# An antibody Fv against a bacterial DUF5678 domain

The binder covers one face of a bacterial DUF5678 domain-containing protein: a helix rich in lysine and arginine, the loop that follows it, and the edge of the neighbouring strands. All structures and effects on binding described here are predictions, and they may be mistaken.

Target sequence: MKSVRMAKDPNHACFTKHLQKLVKTHGGKWVVIAGGSLIGVASEGELKKLTALARKRHPKDIPLIAPIPRKEDVECIL

Starting design: VH: DVQLKQSGSSLVQPSQSLSVTCTVSGFSLTEYFVHWVRQSPGKGLEWLGVILTDGFTDYNAAFISRLSITKDNSKSQVFFKMNSLQARDTAIYYCARADFDDDDTEIFDYWGQGTSVTVSS VL: DIQVTQTPSSLSASLGGKVTITCKTSQDIYNKVAWYQHKPGKGPRLLIHYTSNLQPGIPSRFSGSGSGRDYSFSISNLEPEDIATYYCLQDYTYETFGGGTKLEIK

Modelled complex:
């Protein structure tokens, strides 16, 4: 039997861990996560540079690139 | 005109801290990354770390325990702090603006004038 | 960790001559190499990026080539202003400079 498989996405886990703080401090921007680590936050106009850096830091990973909800948008869903 | 101007040279006693301010003009710290690089007699150029547009950082693993890079976007200033200096840290410290070309290659297109740091033995 | 070995560590050449500097890397860096010129009292100056792409304002007597783990930089028609130390930089993952090459004109 192979060792227990970790059925987790480290990039998604990182996003979930930081989501509340990101909404509070960076709502309306974009987050880039790679290698299970928060690489940074950028406006849409600067996202390409941040994504290029993330690929350079983790060349074998596919970065998670996600918009950060604004606080008011999260509250409206409820 | 893109410029990076660094605070002046320092004489530092062993185990003390170095602080260097890099004041930029001709571009916004919200649009460009700023890297720090040093040049020492024994090792030549050595990459130290980077601060990203929204203030996130990444550091060379050899320096991560004693290096802090911060900035103030409204003052157009980047702050470099390194703790626990020793004689081997005697070097010229540079800040540099980074950009990316069409091939997503990061380039350091503009550099500060350098800050000479001597750690007395 | 990518190691970069730059050779030679120093060069002496005649005006109007040609010099070549090499950088070898411990793994493939997919052409992500840049070349910098460094003179005392100034910050480094970017000459070439992505192996062979000349920066605006840099004379065409500067050139670069290579692939994989082996990269070269050449200066033809040497001029007195070319006296400097030259560095390669790998930019595939993190940033690693070569040890530098001090160029003198004899």
């Amino acid at each position: 039997m192979k060792s227990v498989r970790m059925a987790k996405d480290p990039n998604h886990a990182c996003f979930t861990k930081h989501l509340q703080k990101l909404v509070k401090t960076h709502g309306g921007k974009w987050v880039v996560i790679a290698g299970g680590s928060l690489i940074g936050v950028a406006s849409e106009g600067e996202l390409k540079k941040l994504t290029a850096l993330a690929r350079k830091r983790h060349p074998k990973d596919i970065p998670l690139i996600a918009p950060i909800p604004r606080k008011e948008d999260v509250e409206c869903i409820l | 005109d893109v410029q990076l101007k660094q605070s002046g040279s320092s004489l530092v006693q062993p185990s003390q801290s170095l602080s260097v301010t890099c004041t930029v003009s001709g571009f916004s710290l919200t649009e460009y990354f700023v890297h720090w690089v040093r040049q020492s007699p024994g090792k030549g150029l050595e990459w130290l770390g980077v601060i990203l547009t929204d203030g996130f950082t990444d550091y060379n693993a050899a320096f991560i325990s004693r290096l802090s890079i911060t900035k103030d976007n409204s003052k157009s200033q980047v702050f470099f702090k390194m703790n626990s200096l020793q004689a081997r840290d005697t070097a010229i410290y540079y800040c540099a603006r980074a950009d990316f070309d069409d091939d997503d290659t990061e380039i350091f297109d503009y550099w500060g004038q350098g800050t000479s740091v001597t750690v007395s033995s | 960790d990518i190691q970069v070995t730059q050779t030679p560590s120093s060069l002496s050449a005649s005006l109007g001559g040609k010099v070549t500097i090499t950088c070898k890397t411990s793994q493939d860096i997919y052409n992500k190499v840049a070349w910098y010129q460094h003179k005392p009292g100034k910050g480094p100056r970017l000459l070439i990026h992505y192996t062979s792409n000349l920066q605006p304002g840099i004379p065409s007597r500067f050139s670069g080539s290579g692939s994989g783990r082996d990269y070269s930089f050449s200066i033809s028609n040497l001029e007195p202003e070319d006296i400097a130390t030259y560095y390669c930089l790998q930019d595939y993952t993190y940033e690693t400079f070569g040890g530098g090459t001090k160029l003198e004109i004899k």

Binder residues carry the label VH or VL, while unlabelled residues belong to the target. Numbering is sequential along each chain and follows no antibody scheme. Each variant is built on the best design so far and compared with it.

## CDR-L3 and CDR-H3 at the end of the helix

VL Tyr92Ser is predicted to destabilize the complex. The tyrosine rests against Pro59 in the target's loop, whereas serine only grazes Lys56 and Arg57. VL Thr93 also loses its hydrogen bond to the Lys56 backbone, so the ring may help to position its neighbour.

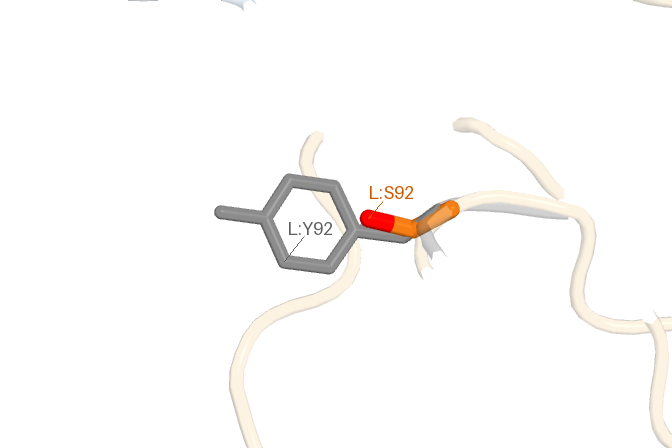
VL Tyr92Ser, with the old binder overlaid on the new pose, shows the old side chain in gray and the new in orange; target residues, blue in the close-ups, are too distant to be drawn here. The close-ups each come from a single predicted structure, whose polar contacts are dashed; the description keeps to bonds found in a majority of the models.

With VH Asp104Arg, the modelled interaction gets much weaker. This CDR-H3 aspartate packs against Ala52 and forms a salt bridge with Arg55, while arginine hardly reaches the helix, probably repelled by its positive charge. Elsewhere, VH Asp54 trades its salt bridge with Lys29 for a hydrogen bond to the Val41 backbone.

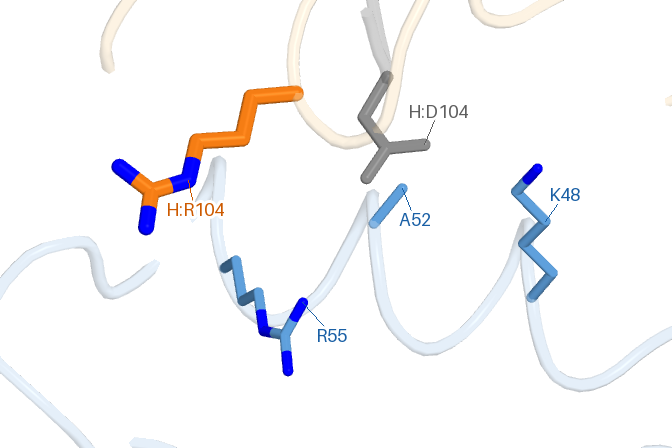
VH Asp104Arg is shown with target Lys48, Ala52 and Arg55.

The VL Thr93Tyr variant is expected to be a stronger binder. Tyrosine gives up the hydrogen bond to the Lys56 backbone but lies against Arg57 as well as Pro59. Aromatic rings pair well with both arginine and proline, and the broader contact apparently outweighs the lost bond. This variant becomes the best design so far.

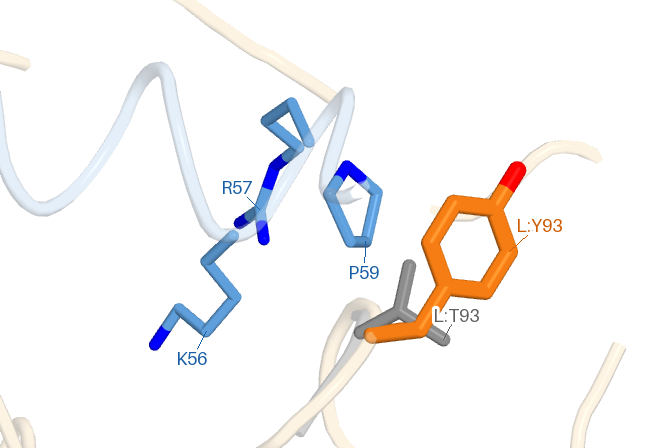
VL Thr93Tyr is shown with target Lys56, Arg57 and Pro59.

Together, VL Asp91Gly and VL Tyr92Gly are predicted to destabilize the complex severely, and no reliable binding pose emerges. Glycines can supply neither the aspartate's salt bridge with Lys56 nor the tyrosine's contact with Pro59. They may also loosen the loop, but the share of each substitution is unknown.

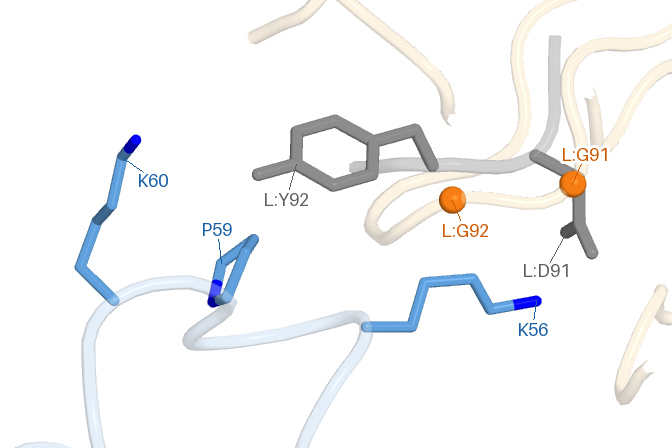
VL Asp91Gly and VL Tyr92Gly are overlaid on the earlier pose, beside target Lys56, Pro59 and Lys60.

VL Tyr94Glu likewise makes the modelled interaction far weaker, leaving the pose uncertain. The tyrosine packs against Arg57. Although glutamate could in principle pair with that arginine, the result suggests that a ring suits this position better than another acid beside VL Glu95.

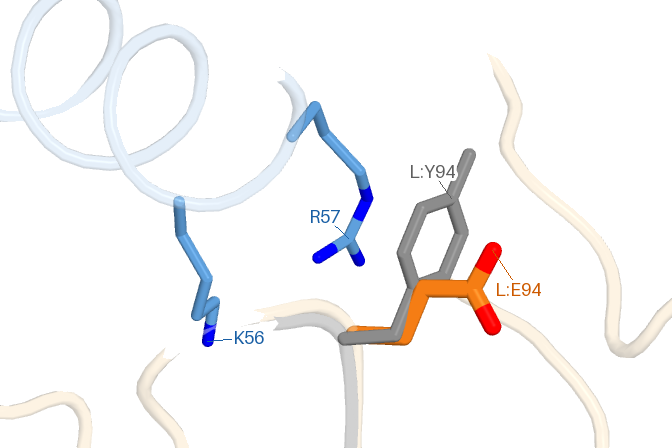
VL Tyr94Glu is overlaid on the earlier pose, beside target Lys56 and Arg57.

VL Glu95Asp yields what is expected to be a much weaker binder. Glutamate forms salt bridges with both Lys56 and Arg57, but aspartate, one methylene shorter, reaches only Lys56. VL Asp91 also loses its hold on that lysine. Since the charge is unchanged, length appears to be decisive.

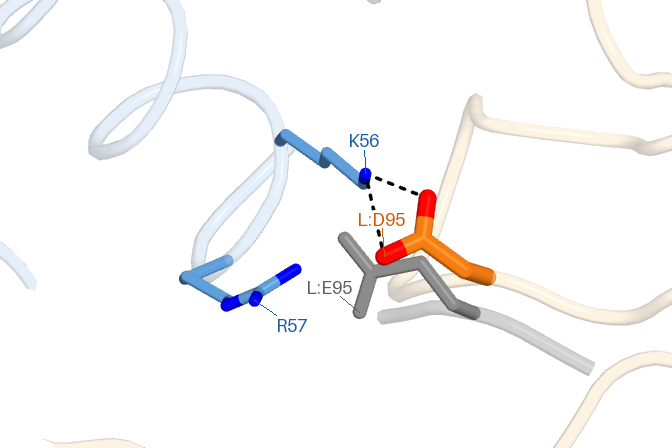
VL Glu95Asp is shown with target Lys56 and Arg57.

## CDR-H1 and CDR-L3 along the helix

Combining VH Glu31Ser with VL Tyr93Ser weakens the modelled interaction. In CDR-H1, serine keeps the backbone hydrogen bond to Lys49 and ends both the packing and the like-charge encounter with Glu46. In CDR-L3, serine only brushes Lys56 and Pro59, although framework residue VH Trp47 now meets Arg57. Losing the ring is a plausible cause, but the substitutions are not tested separately.

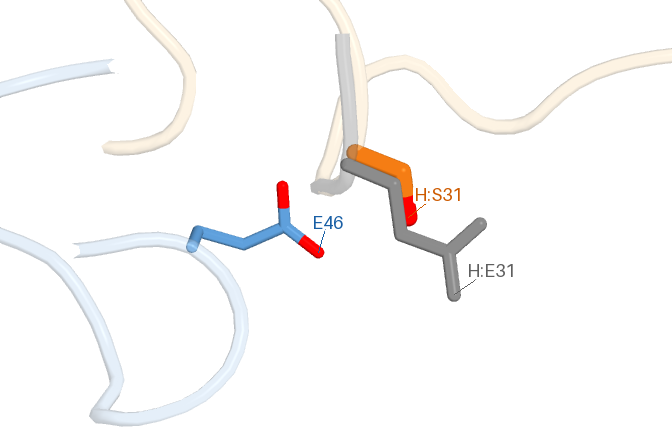
VH Glu31Ser is shown with target Glu46.

VH Glu31Tyr is predicted to destabilize the complex greatly. Tyrosine removes the like charge while retaining the packing on Glu46 and the backbone bond to Lys49. VH Phe100 slips off Leu53, but the contacts do not readily explain so large an effect.

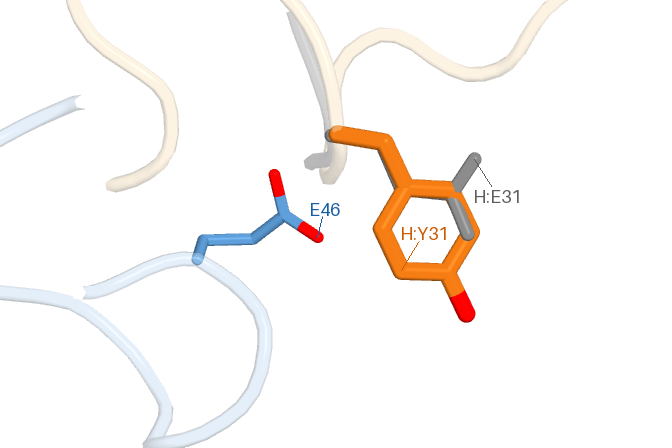
VH Glu31Tyr is shown with target Glu46.

When VH Glu31Arg is paired with VL Asp91Glu, the modelled interaction gets stronger. Arginine turns the repulsion from Glu46 into a salt bridge and keeps the backbone bond to Lys49. The longer acid at VL 91 still pairs with Lys56, though it no longer packs against it, and VL Tyr94 gains a backbone-to-backbone hydrogen bond with that lysine.

In exchange, VH Asp99 loses its salt bridge with Lys49 in this model, and VH Phe100 again leaves Leu53, so that contact alone is unlikely to explain the VH Glu31Tyr result. Better charge matching may underlie the gain, but neither substitution can be credited individually. Both are carried forward.

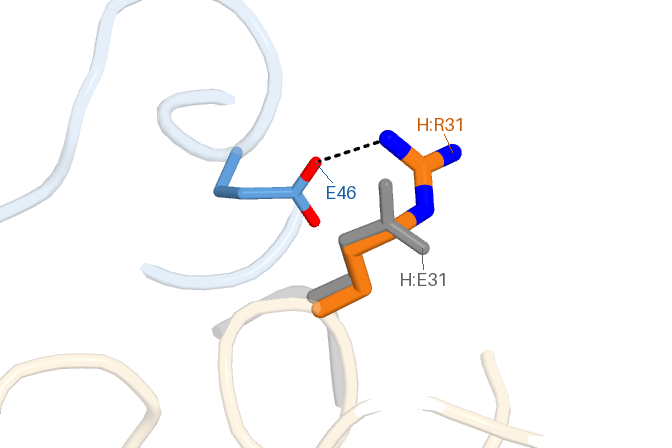
VH Glu31Arg is shown with target Glu46.

The VL Tyr92Ile variant is expected to bind far more weakly. Like serine before it, isoleucine misses Pro59 and only skims Lys56 and Arg57. VL Tyr93 also leaves Pro59, and VL Tyr94 loses its backbone bond to Lys56. Hydrophobicity alone seems unable to replace the ring in holding this loop against the target.

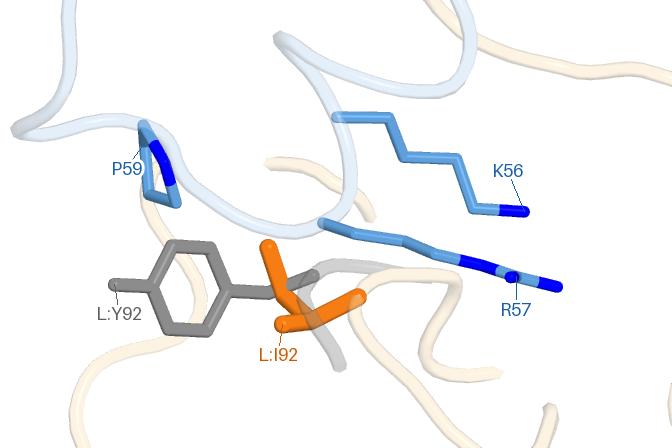
VL Tyr92Ile, with the old binder overlaid on the new pose, is shown with target Lys56, Arg57 and Pro59.

VH Phe33Tyr has a destabilizing effect on the predicted complex. The ring still packs against Lys49 and Leu53, and the new hydroxyl even forms a hydrogen bond with the Leu50 backbone. That bond may not repay the cost of burying a polar group among leucines.

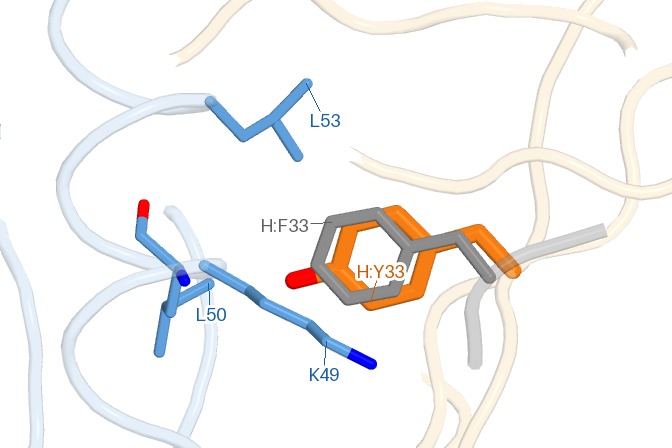
VH Phe33Tyr is shown with target Lys49, Leu50 and Leu53.

## CDR-H2, the strands and the middle of the helix

VH Asp54Glu is predicted to stabilize the complex. Either acid packs against Lys29 and Val41 on the strands and forms a salt bridge with Lys29, so the contacts themselves do not account for the gain. The extra methylene may permit a better bridging geometry. The glutamate joins the best design so far.

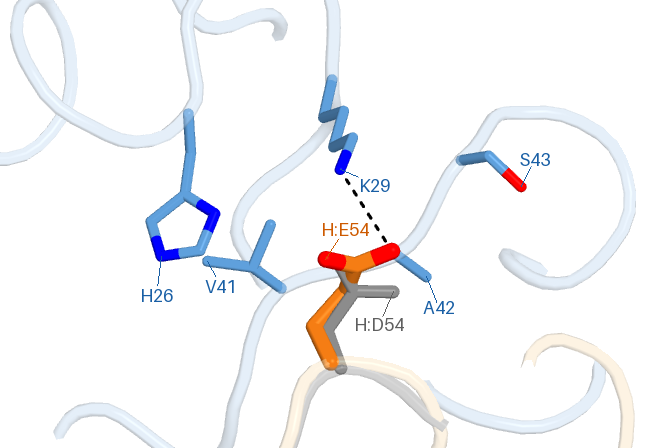
VH Asp54Glu is shown with target His26, Lys29, Val41, Ala42 and Ser43.

With VH Leu52Tyr and VL Tyr94Phe, the modelled interaction gets much weaker and no dependable pose is found. The leucine packs against Leu53, where a bulky tyrosine may not fit. Phenylalanine keeps the ring that meets Arg57 but lacks the hydroxyl. Either substitution, or both, could be responsible.

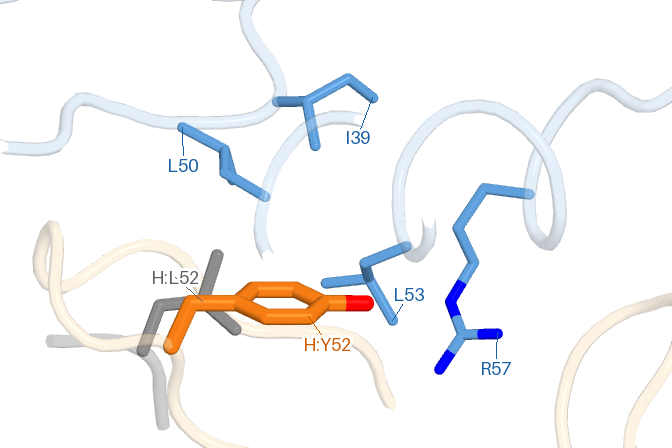
VH Leu52Tyr is overlaid on the earlier pose, beside target Ile39, Leu50, Leu53 and Arg57.

A variant carrying VH Glu54Thr and VL Tyr93Ser is expected to be a far weaker binder. Threonine packs against Val41 and hydrogen-bonds to its backbone, but gives up the salt bridge with Lys29. Serine touches Pro59 without covering Arg57. Both losses plausibly contribute, in unknown proportions.

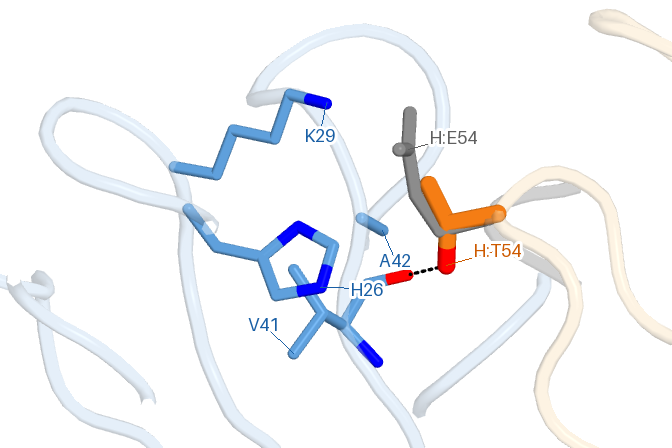
VH Glu54Thr is shown with target His26, Lys29, Val41 and Ala42.

VH Phe33Leu weakens the modelled interaction. In the best design so far, phenylalanine spans Lys49, Leu50 and Leu53, whereas leucine makes only glancing contact with Leu53. Taken with the tyrosine result, this suggests a site that needs a side chain both large and nonpolar.

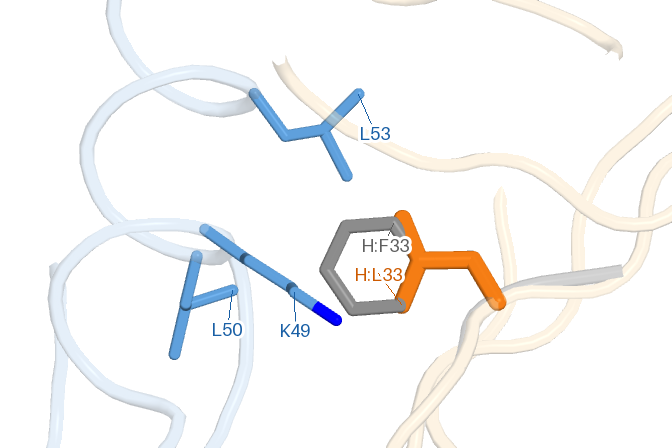
VH Phe33Leu is shown with target Lys49, Leu50 and Leu53.

Jointly, VH Asp99Tyr and VH Glu106Asp are predicted to destabilize the complex sharply, with no trustworthy pose. In the best design so far, these CDR-H3 acids form salt bridges with Lys49 and Lys56, respectively. One substitution replaces a charge with bulk and the other shortens an acid's reach, but their effects cannot be separated.

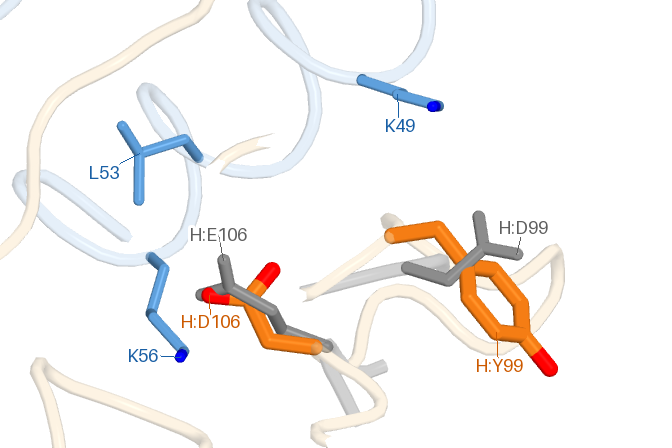
VH Asp99Tyr and VH Glu106Asp are overlaid on the earlier pose, beside target Lys49, Leu53 and Lys56.

VH Phe56Tyr leaves the modelled interaction essentially unchanged. Both rings lie across Leu38, Gly40 and Val41, and the hydroxyl adds no contact, perhaps because it points toward solvent. Phenylalanine is retained.

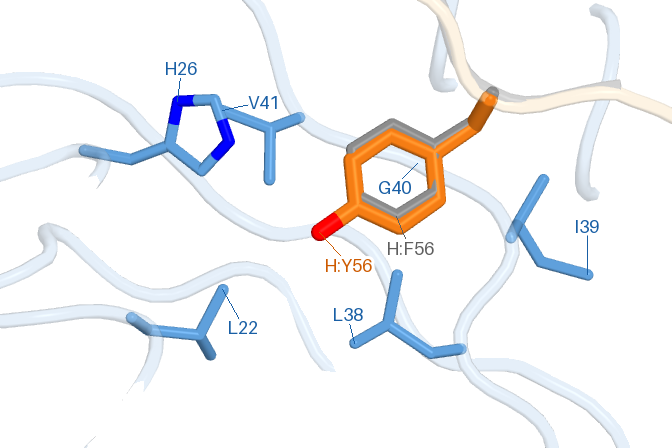
VH Phe56Tyr is shown with target Leu22, His26, Leu38, Ile39, Gly40 and Val41.

## The whole interface

The best design overall carries VH Glu31Arg, VH Asp54Glu, VL Asp91Glu and VL Thr93Tyr. It is expected to be a much stronger binder than the starting design, and its interface is modelled with confidence.

Final design: VH: DVQLKQSGSSLVQPSQSLSVTCTVSGFSLTRYFVHWVRQSPGKGLEWLGVILTEGFTDYNAAFISRLSITKDNSKSQVFFKMNSLQARDTAIYYCARADFDDDDTEIFDYWGQGTSVTVSS VL: DIQVTQTPSSLSASLGGKVTITCKTSQDIYNKVAWYQHKPGKGPRLLIHYTSNLQPGIPSRFSGSGSGRDYSFSISNLEPEDIATYYCLQEYYYETFGGGTKLEIK

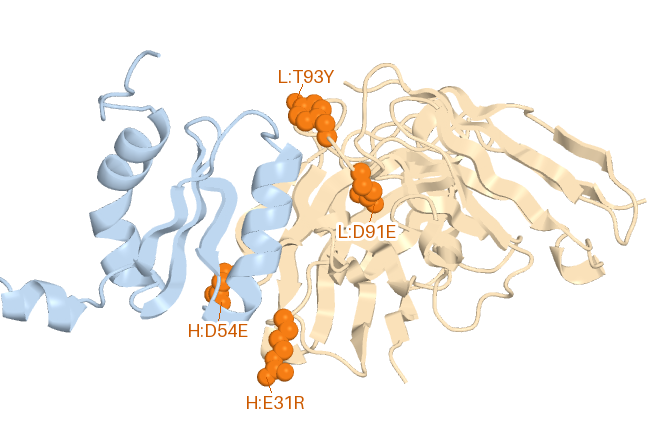
The final complex shows the target in pale blue, the binder in pale orange and the side chains that differ from the start as orange spheres.

## What the target wants from a binder

The predictions favor acids that can reach the target's basic side chains. Lys56 is met by VH Glu106, VL Glu91 and VL Glu95, Arg57 by VL Glu95 and VH Asp58, Lys49 by VH Asp99, and Lys29 by VH Glu54. Glutamate is preferred to aspartate at VL 95 and VH 54, and aspartate to arginine at VH 104. Opposite Glu46, arginine at VH 31 is supported only together with VL Glu91, and in the final model it packs against Glu46 without the salt bridge.

They also favor broad packing surfaces. Tyrosines at VL 92, 93 and 94 cover Pro59 and Arg57. Phenylalanine suits VH 33 on the nonpolar patch of the helix, flanked by VH Leu52 and VH Phe100, while either phenylalanine or tyrosine serves at VH 56 on the strands.

The predictions argue against replacing the CDR-L3 rings with small, branched or acidic side chains, shortening VL Glu95, placing a positive charge at VH 104, or putting tyrosine at VH 31 or VH 33. At VH 33 and VL 93, well-matched packing appears to be worth more than a hydrogen bond to the target's backbone.